# Design review: a nanobody against a bacterial YdhG-like domain-containing protein

Target, the YdhG-like domain-containing protein: MEVNEFMQKLEHPLKAEVEALRKIIREADPKIAERVKWNAPSYYYKLDMAAFNLRQTKFVQLILIFPKGLIKDTSGLLLGDWKDRREARFANMEEVRAKAPALKKVVREWVKLVEQTC

Starting nanobody, numbered sequentially along the chain: EVQLVESGGGVVQPGRSLRLSCAASGFTFDDSEDHWVRQAPGKGLEWIGNIDPFGFTDYNPSLKSLVTISRDDSTNTLYLQMNSLRAEDTAIYYCARKDFIDVNTSRLYWGKGTLVTVSS

Computed backbone of the complex, before any changes:
């Protein structure tokens, strides 16, 4: 299923924020591709990088995946203590815009790490 | 509804190999963290290993040389290959699923298990 088709059918209270984040992620690095995986928009380059967890409806939850090692984040964007995953949270469009620079930086560093180790 | 059904158990001679299968419905293995776990008679659960959505495997260090976990995404089937079986490998073998992306829950879905008896 194409991601645009998935989004057309999506019922989520923060759908507009998800659409804005799709654009931010893809604009961060042109190597990032988008597909439907985990029943959500998902992002990859050689390896899976991120996916939305749309079961969460109080905020937009983006799960970032670090198969080649965690990336240091001083902005507070990346939350959690899992071995190979972190979450980012966006409660509204203002938070999407405010956190966009940090998210783009994480995406670019993720791509760089994958290129160095794949 | 999430369901897991193990198969391939039975009686096998020591030194032989055996391949267990786990058929899944209600989810796909490429979107989950999937585990093999065993329980020998009168013992607790022993983790064998897992395979993540990306195909990367991790194993119990004491079993690493004897087991291989794989999957076939086209048939939605998880496998456990066991080699050089010993009497101590006699156990009920379970597959278990955890949703990889849903970090808000630690819920596991367990199969019913399949019995492997290593005996001459």
């Amino acid at each position: 299923m194409e991601v645009n088709e998935f989004m057309q059918k999506l019922e989520h209270p923060l759908k507009a924020e998800v659409e804005a984040l799709r654009k931010i992620i893809r604009e961060a690095d042109p190597k990032i591709a988008e597909r439907v995986k985990w029943n959500a928009p998902s992002y990859y380059y050689k390896l899976d990088m991120a996916a939305f967890n749309l079961r969460q409806t109080k905020f937009v939850q983006l799960i970032l995946i670090f198969p080649k090692g965690l990336i240091k984040d001083t902005s507070g964007l990346l939350l959690g203590d899992w071995k190979d995953r972190r979450e980012a949270r966006f409660a509204n469009m203002e938070e999407v815009r405010a956190k966009a620079p940090a998210l783009k930086k994480v995406v670019r560093e993720w791509v760089k790490l994958v290129e160095q180790t794949c | 509804e999430v369901q897991l059904v193990e198969s391939g158990g039975g009686v096998v001679q020591p030194g032989r190999s055996l391949r267990l299968s786990c058929a899944a419905s209600g989810f796909t293995f490429d979107d989950s963290e999937d585990h093999w776990v065993r329980q020998a008679p009168g013992k607790g659960l022993e983790w064998i290993g897992n395979i993540d959505p990306f195909g990367f495997t991790d194993y119990n260090p004491s079993l690493k040389s004897l087991v291989t976990i794989s999957r076939d995404d086209s048939t939605n089937t998880l496998y456990l290959q066991m080699n050089s079986l010993r009497a101590e490998d006699t156990a009920i073998y379970y597959c278990a699923r955890k949703d990889f992306i849903d970090v808000n829950t630690s819920r596991l879905y367990w199969g019913k298990g399949t019995l492997v008896t290593v005996s001459s």

All structures and all shifts in binding described here were computed, and none was checked by experiment.

## CDR3 and its flanking loops

The first trial changed the nanobody's CDR3 with N104H, and the variant ranked about level with the start. N104 had hydrogen-bonded to target Q61, whereas the larger histidine lay against target W82 and E87 and hydrogen-bonded to E87. The new contacts apparently made up for the old and no more, so the starting design remained the running best.

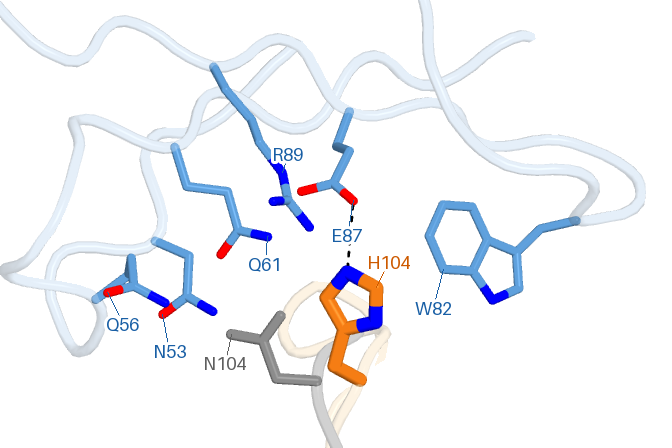
N104H among target Q61, W82 and E87, with the old side chain in gray, the new one in orange and target residues in blue. Here and below, any dashes link polar atoms that lie close in one sampled model; the text follows the consensus of the predictions, so the two can differ.

Combining D31M in CDR1 with D102W in CDR3 gave a far poorer predicted binder. D31 had rested on target W38 and hydrogen-bonded to it through the backbone, while D102 had made a hydrogen bond to target N53 and a salt bridge to R55. Tryptophan cannot pair charges as aspartate does, but the variant had no reliable pose, and neither change could be blamed alone.

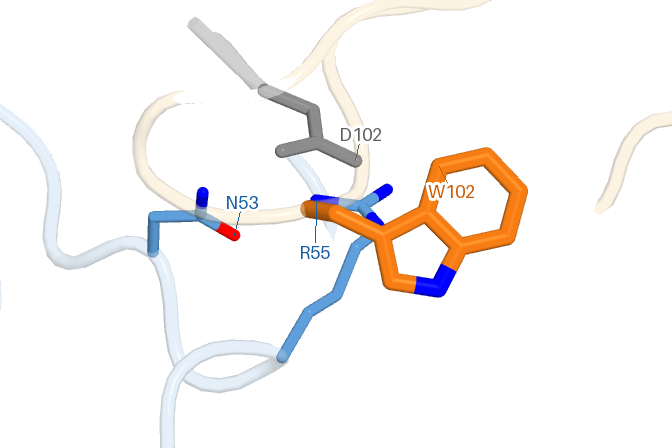
D102W overlaid on the earlier pose, beside target N53 and R55.

With V103D, the modelled interaction became much weaker. Valine had nestled against target I63 and W82. The variant could not be placed with confidence, but a likely cause was the cost of stripping water from a carboxylate to set it against those nonpolar side chains.

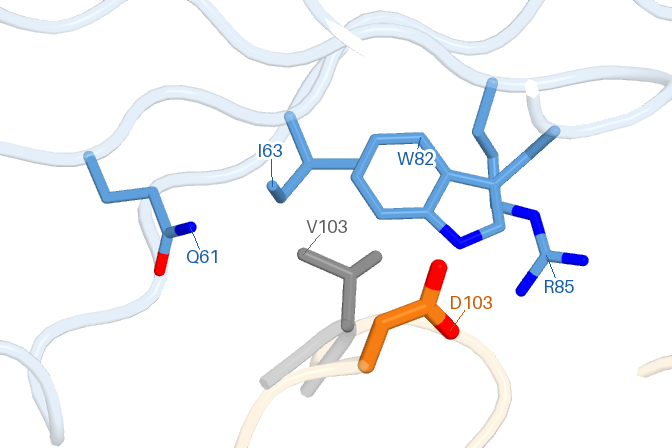
V103D overlaid on the earlier pose, near target Q61, I63, W82 and R85.

I101T together with V103I ranked far lower. I101 had contacted target W38, A51, N53 and I63, next to the site held by the binder's V103. Threonine may have been too small and polar for that patch, or isoleucine too bulky for the valine's place. No dependable structure emerged to help distinguish these explanations.

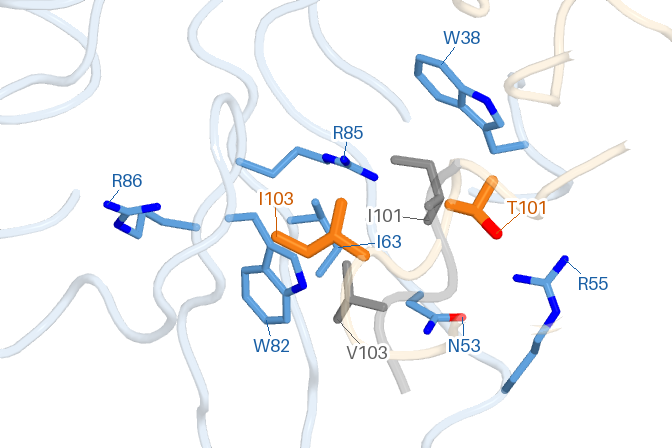
I101T and V103I overlaid on the earlier pose, with target W38, N53, I63 and W82.

The next trial paired V103D with R107V and produced a much poorer predicted binder, with no settled pose. The binder's R107 had made no consistent contact with the target. Since V103D alone had already caused a large loss, the trial showed only that R107V did not rescue it.

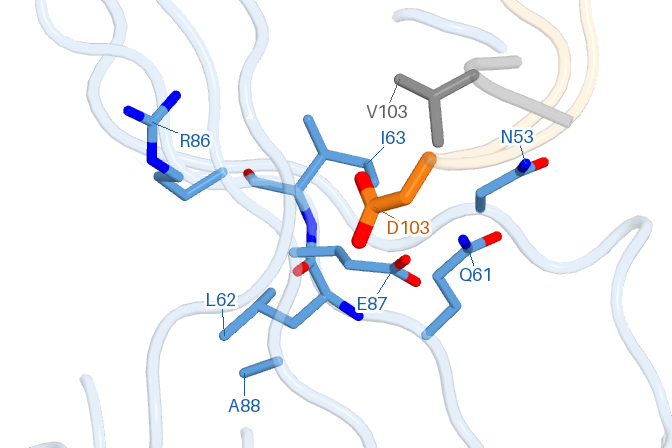
V103D overlaid on the earlier pose, among target N53, Q61, I63 and E87.

## CDR2 and the neighbouring CDR3 contacts

F56E in CDR2, made alongside F100L in CDR3, greatly weakened the modelled interaction. F56 had lacked a steady partner, while F100 had lain across target I65 and R85, with a backbone hydrogen bond to R85. Leucine may have been a poor substitute for a flat ring there, although the changes were not separated and the variant's position was uncertain.

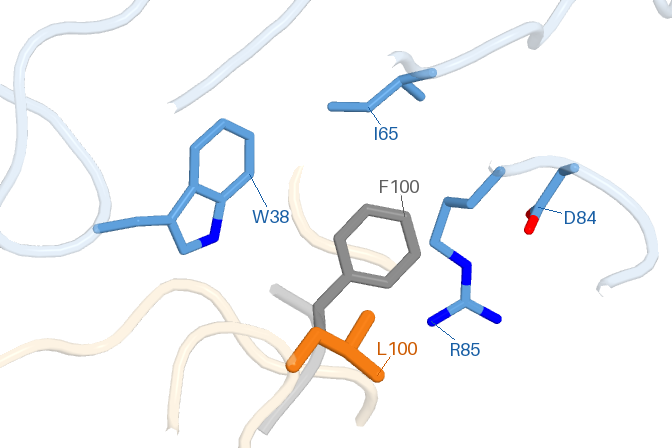
F100L overlaid on the earlier pose, near target W38, I65, D84 and R85.

F56D on its own made a better predicted binder and became the running best. Where phenylalanine had found no lasting contact, aspartate just reached target K83, and elsewhere the binder's D31 gained a salt bridge to target K37. An acid near lysine plausibly suited this edge better than an unused hydrophobic ring. The result also cast suspicion on F100L in the previous trial, though glutamate and aspartate need not behave alike.

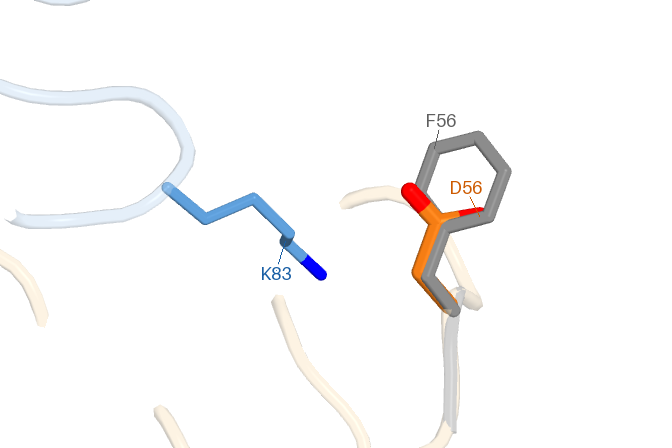
F56D near target K83, with the old binder overlaid on the new pose.

## The surface around target W38, R55 and I63

Shortening the binder's side chain with I101V left the modelled interaction about as strong as before. In the running best, I101 touched target W38, A51, I63 and I65. Valine kept W38 and I63 and added a backbone hydrogen bond to target N53, which may have offset the reduced packing. The change was not carried forward.

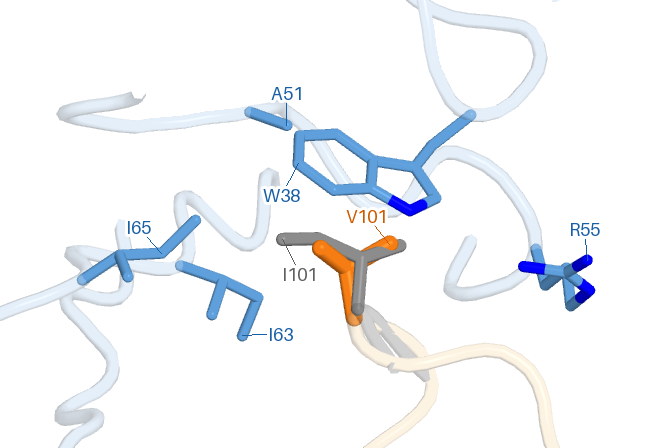
I101V with target W38, A51, R55, I63 and I65.

D102L ranked lower than the running best. Leucine still leaned against target N53 and R55, but it gave up aspartate's hydrogen bond to the former and salt bridge to the latter. Filling the space apparently could not fully replace those polar interactions.

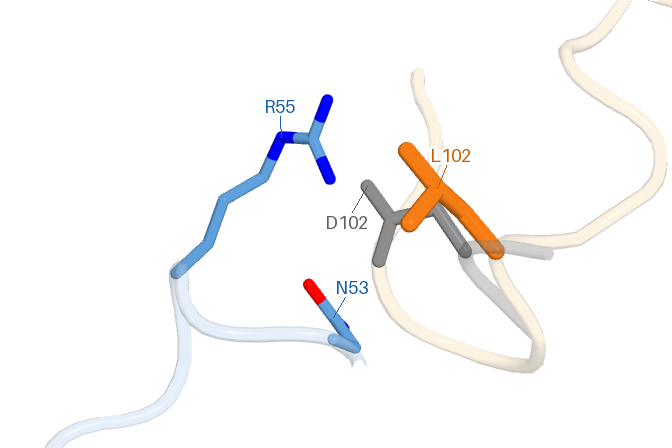
D102L beside target N53 and R55.

A far poorer predicted binder came from F54D with I101L. The binder's F54 had by now been resting on target I65 and P67, a nonpolar surface with little to offer a carboxylate. Leucine preserved the hydrophobic character of position 101 but moved its branch point. Either change could have contributed, and the variant gave no trustworthy pose to inspect.

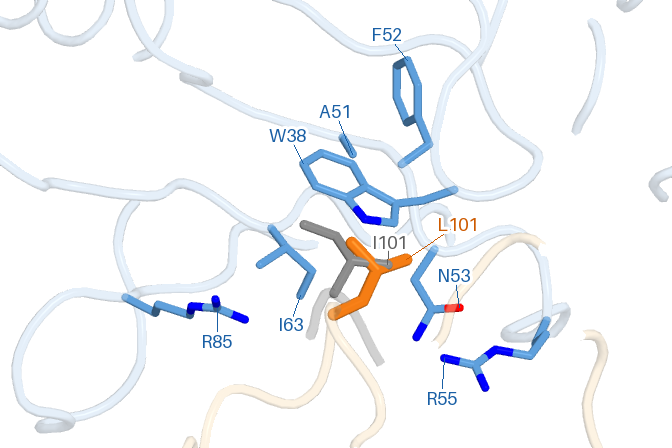
I101L among target W38, A51, F52, N53 and I63.

Changing the same positions with F54V and I101Y also ranked far lower. Valine offered less surface than phenylalanine to target I65 and P67, while tyrosine might have crowded the patch around target W38 and I63. Both explanations remained inferences, since the complex could not be modelled confidently. The running best kept F54 and I101.

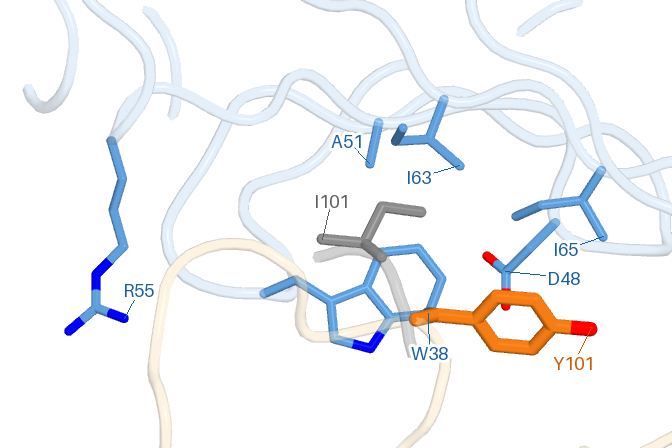
I101Y among target W38, D48, A51, I63 and I65.

## CDR1 and the target's K37 and K83 edges

The modelled interaction grew stronger with D31E and D58Q, and both entered the running best. D31 had formed a salt bridge to target K37 and a backbone hydrogen bond to W38. The longer glutamate kept that hydrogen bond, lay against both residues and also bonded to the backbone of W38, while the binder's D30 took over the salt bridge. In CDR2, Q58 grazed target K83, where D58 had made no steady contact. The contacts pointed toward D31E, but the trial did not isolate it.

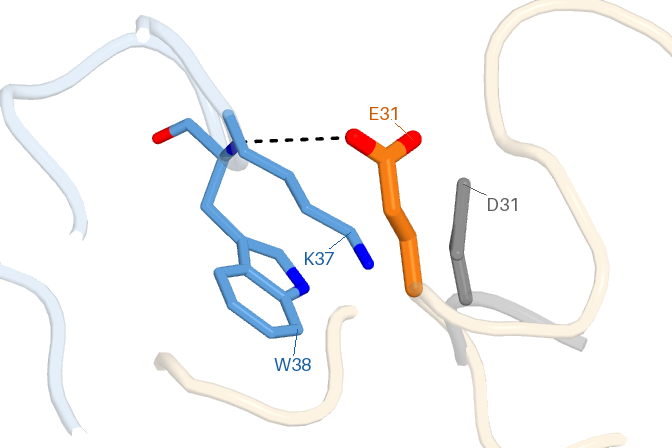
D31E beside target K37 and W38.

S32Y was neither a better nor a poorer predicted binder, and it was not retained. Neither serine nor tyrosine engaged the target consistently, so the added ring apparently found no use. The binder's E31 lost its hydrogen bond to the backbone of target W38, with no evident cost in rank.

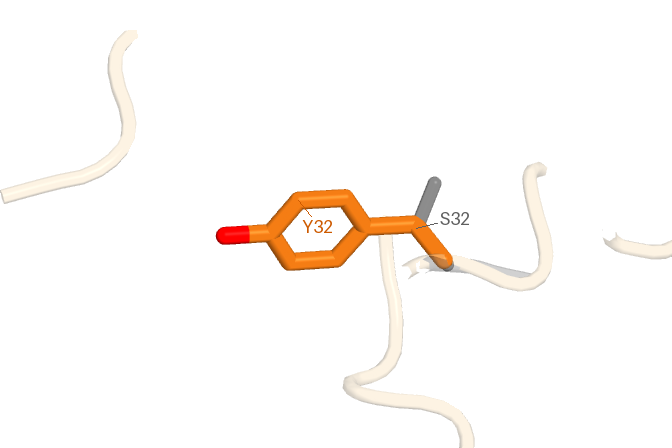
S32Y in the binder, with no target residue near enough to be drawn.

## Polar contacts around the rim

Q58D with F100Y ranked higher and became the running best. Tyrosine preserved phenylalanine's contacts with target W38, I65 and R85, including the backbone hydrogen bond to R85, and added a hydrogen bond to target D84. The restored D58 only brushed target K83, as glutamine had. Elsewhere, the binder's D99 settled against target R55, and its V103 against target R85. A hydroxyl suited to the acidic D84 was a plausible source of the gain, though returning a negative charge near K83 may also have helped.

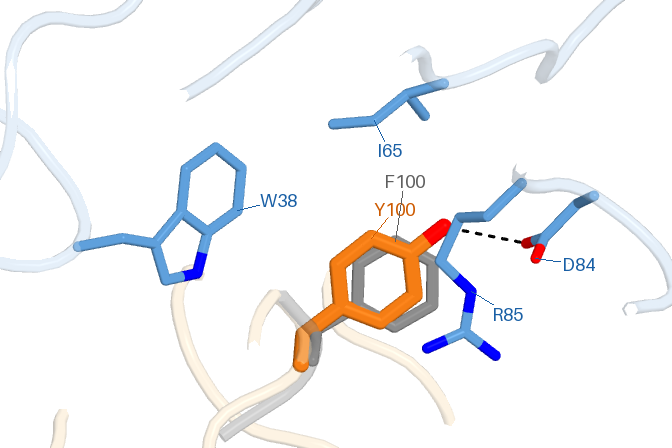
F100Y with target W38, I65, D84 and R85.

E31D combined with N104G weakened the modelled interaction, and neither change was kept. D31 formed a salt bridge to target K37 but lost glutamate's hold on W38. Glycine gave up the hydrogen bond to target Q61 and scarcely reached W82. The binder's D30 traded its K37 salt bridge for contact with W38, F54 left target I65, and D102 lost its salt bridge to target R55. A new salt bridge from the binder's D52 to target K83 apparently did not compensate, and the loss could not be assigned to either change alone.

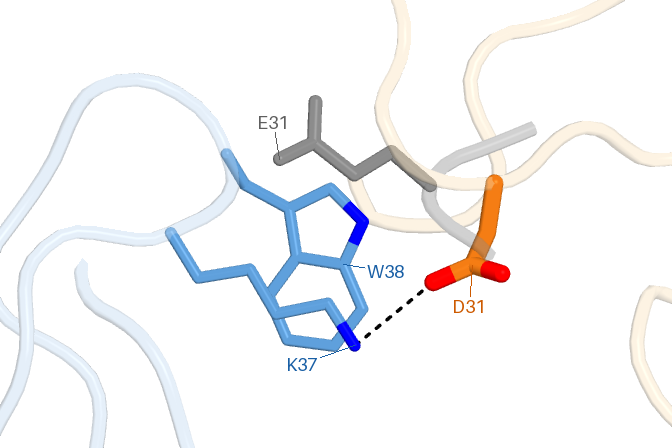
E31D beside target K37 and W38.

D102S yielded a far poorer predicted binder. Aspartate had hydrogen-bonded to target N53 and lain against R55 in a salt bridge, whereas the serine variant had no reliable pose. Serine lacks both aspartate's charge and leucine's bulk, which might explain why it cost more than D102L, although the two were tried in different backgrounds.

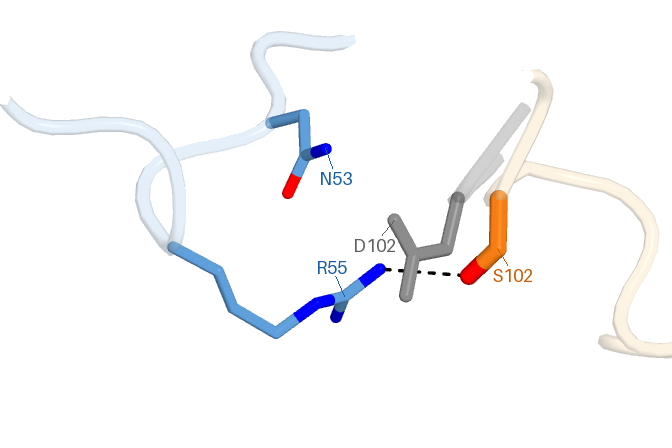
D102S beside target N53 and R55.

## The whole interface

The overall best design came from the Q58D and F100Y trial and differed from the start by D31E, F56D and F100Y. It ranked far higher than the start, and its interface was predicted with moderate confidence.

Final nanobody: EVQLVESGGGVVQPGRSLRLSCAASGFTFDESEDHWVRQAPGKGLEWIGNIDPFGDTDYNPSLKSLVTISRDDSTNTLYLQMNSLRAEDTAIYYCARKDYIDVNTSRLYWGKGTLVTVSS

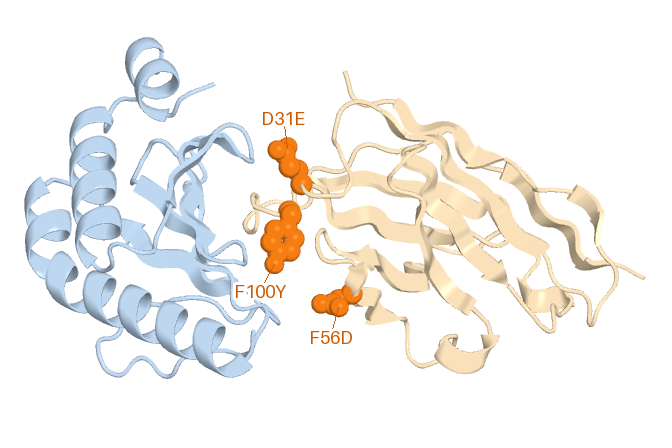
The final complex, with the target in pale blue, the binder in pale orange and the side chains that differ from the start as orange spheres.

The predictions favored a CDR3 with a compact hydrophobic centre and polar anchors around it. Binder position 101 suited isoleucine or valine against target W38 and I63, and position 103 suited valine against target I63 and W82. The best design had an aromatic ring at 100, where tyrosine covered target I65 and R85 and reached D84. Aspartate was preferred at 102, facing target N53 and sharing R55 with the binder's D99, while position 104 accepted asparagine or histidine as a hydrogen-bonding partner.

Outside CDR3, the higher-ranked designs placed acids near the target's lysines, with D30 and E31 by target K37 and W38, and D56 toward target K83. They also kept F54 against target I65.

The clearest things to avoid, according to the predictions, were an acid at binder position 103 and the loss of the acid at 102. Replacing the rings at 54 or 100 with nonaromatic side chains, putting threonine, leucine or tyrosine at 101, and putting glycine at 104 also warranted caution, though each ranked lower only in the company of another change.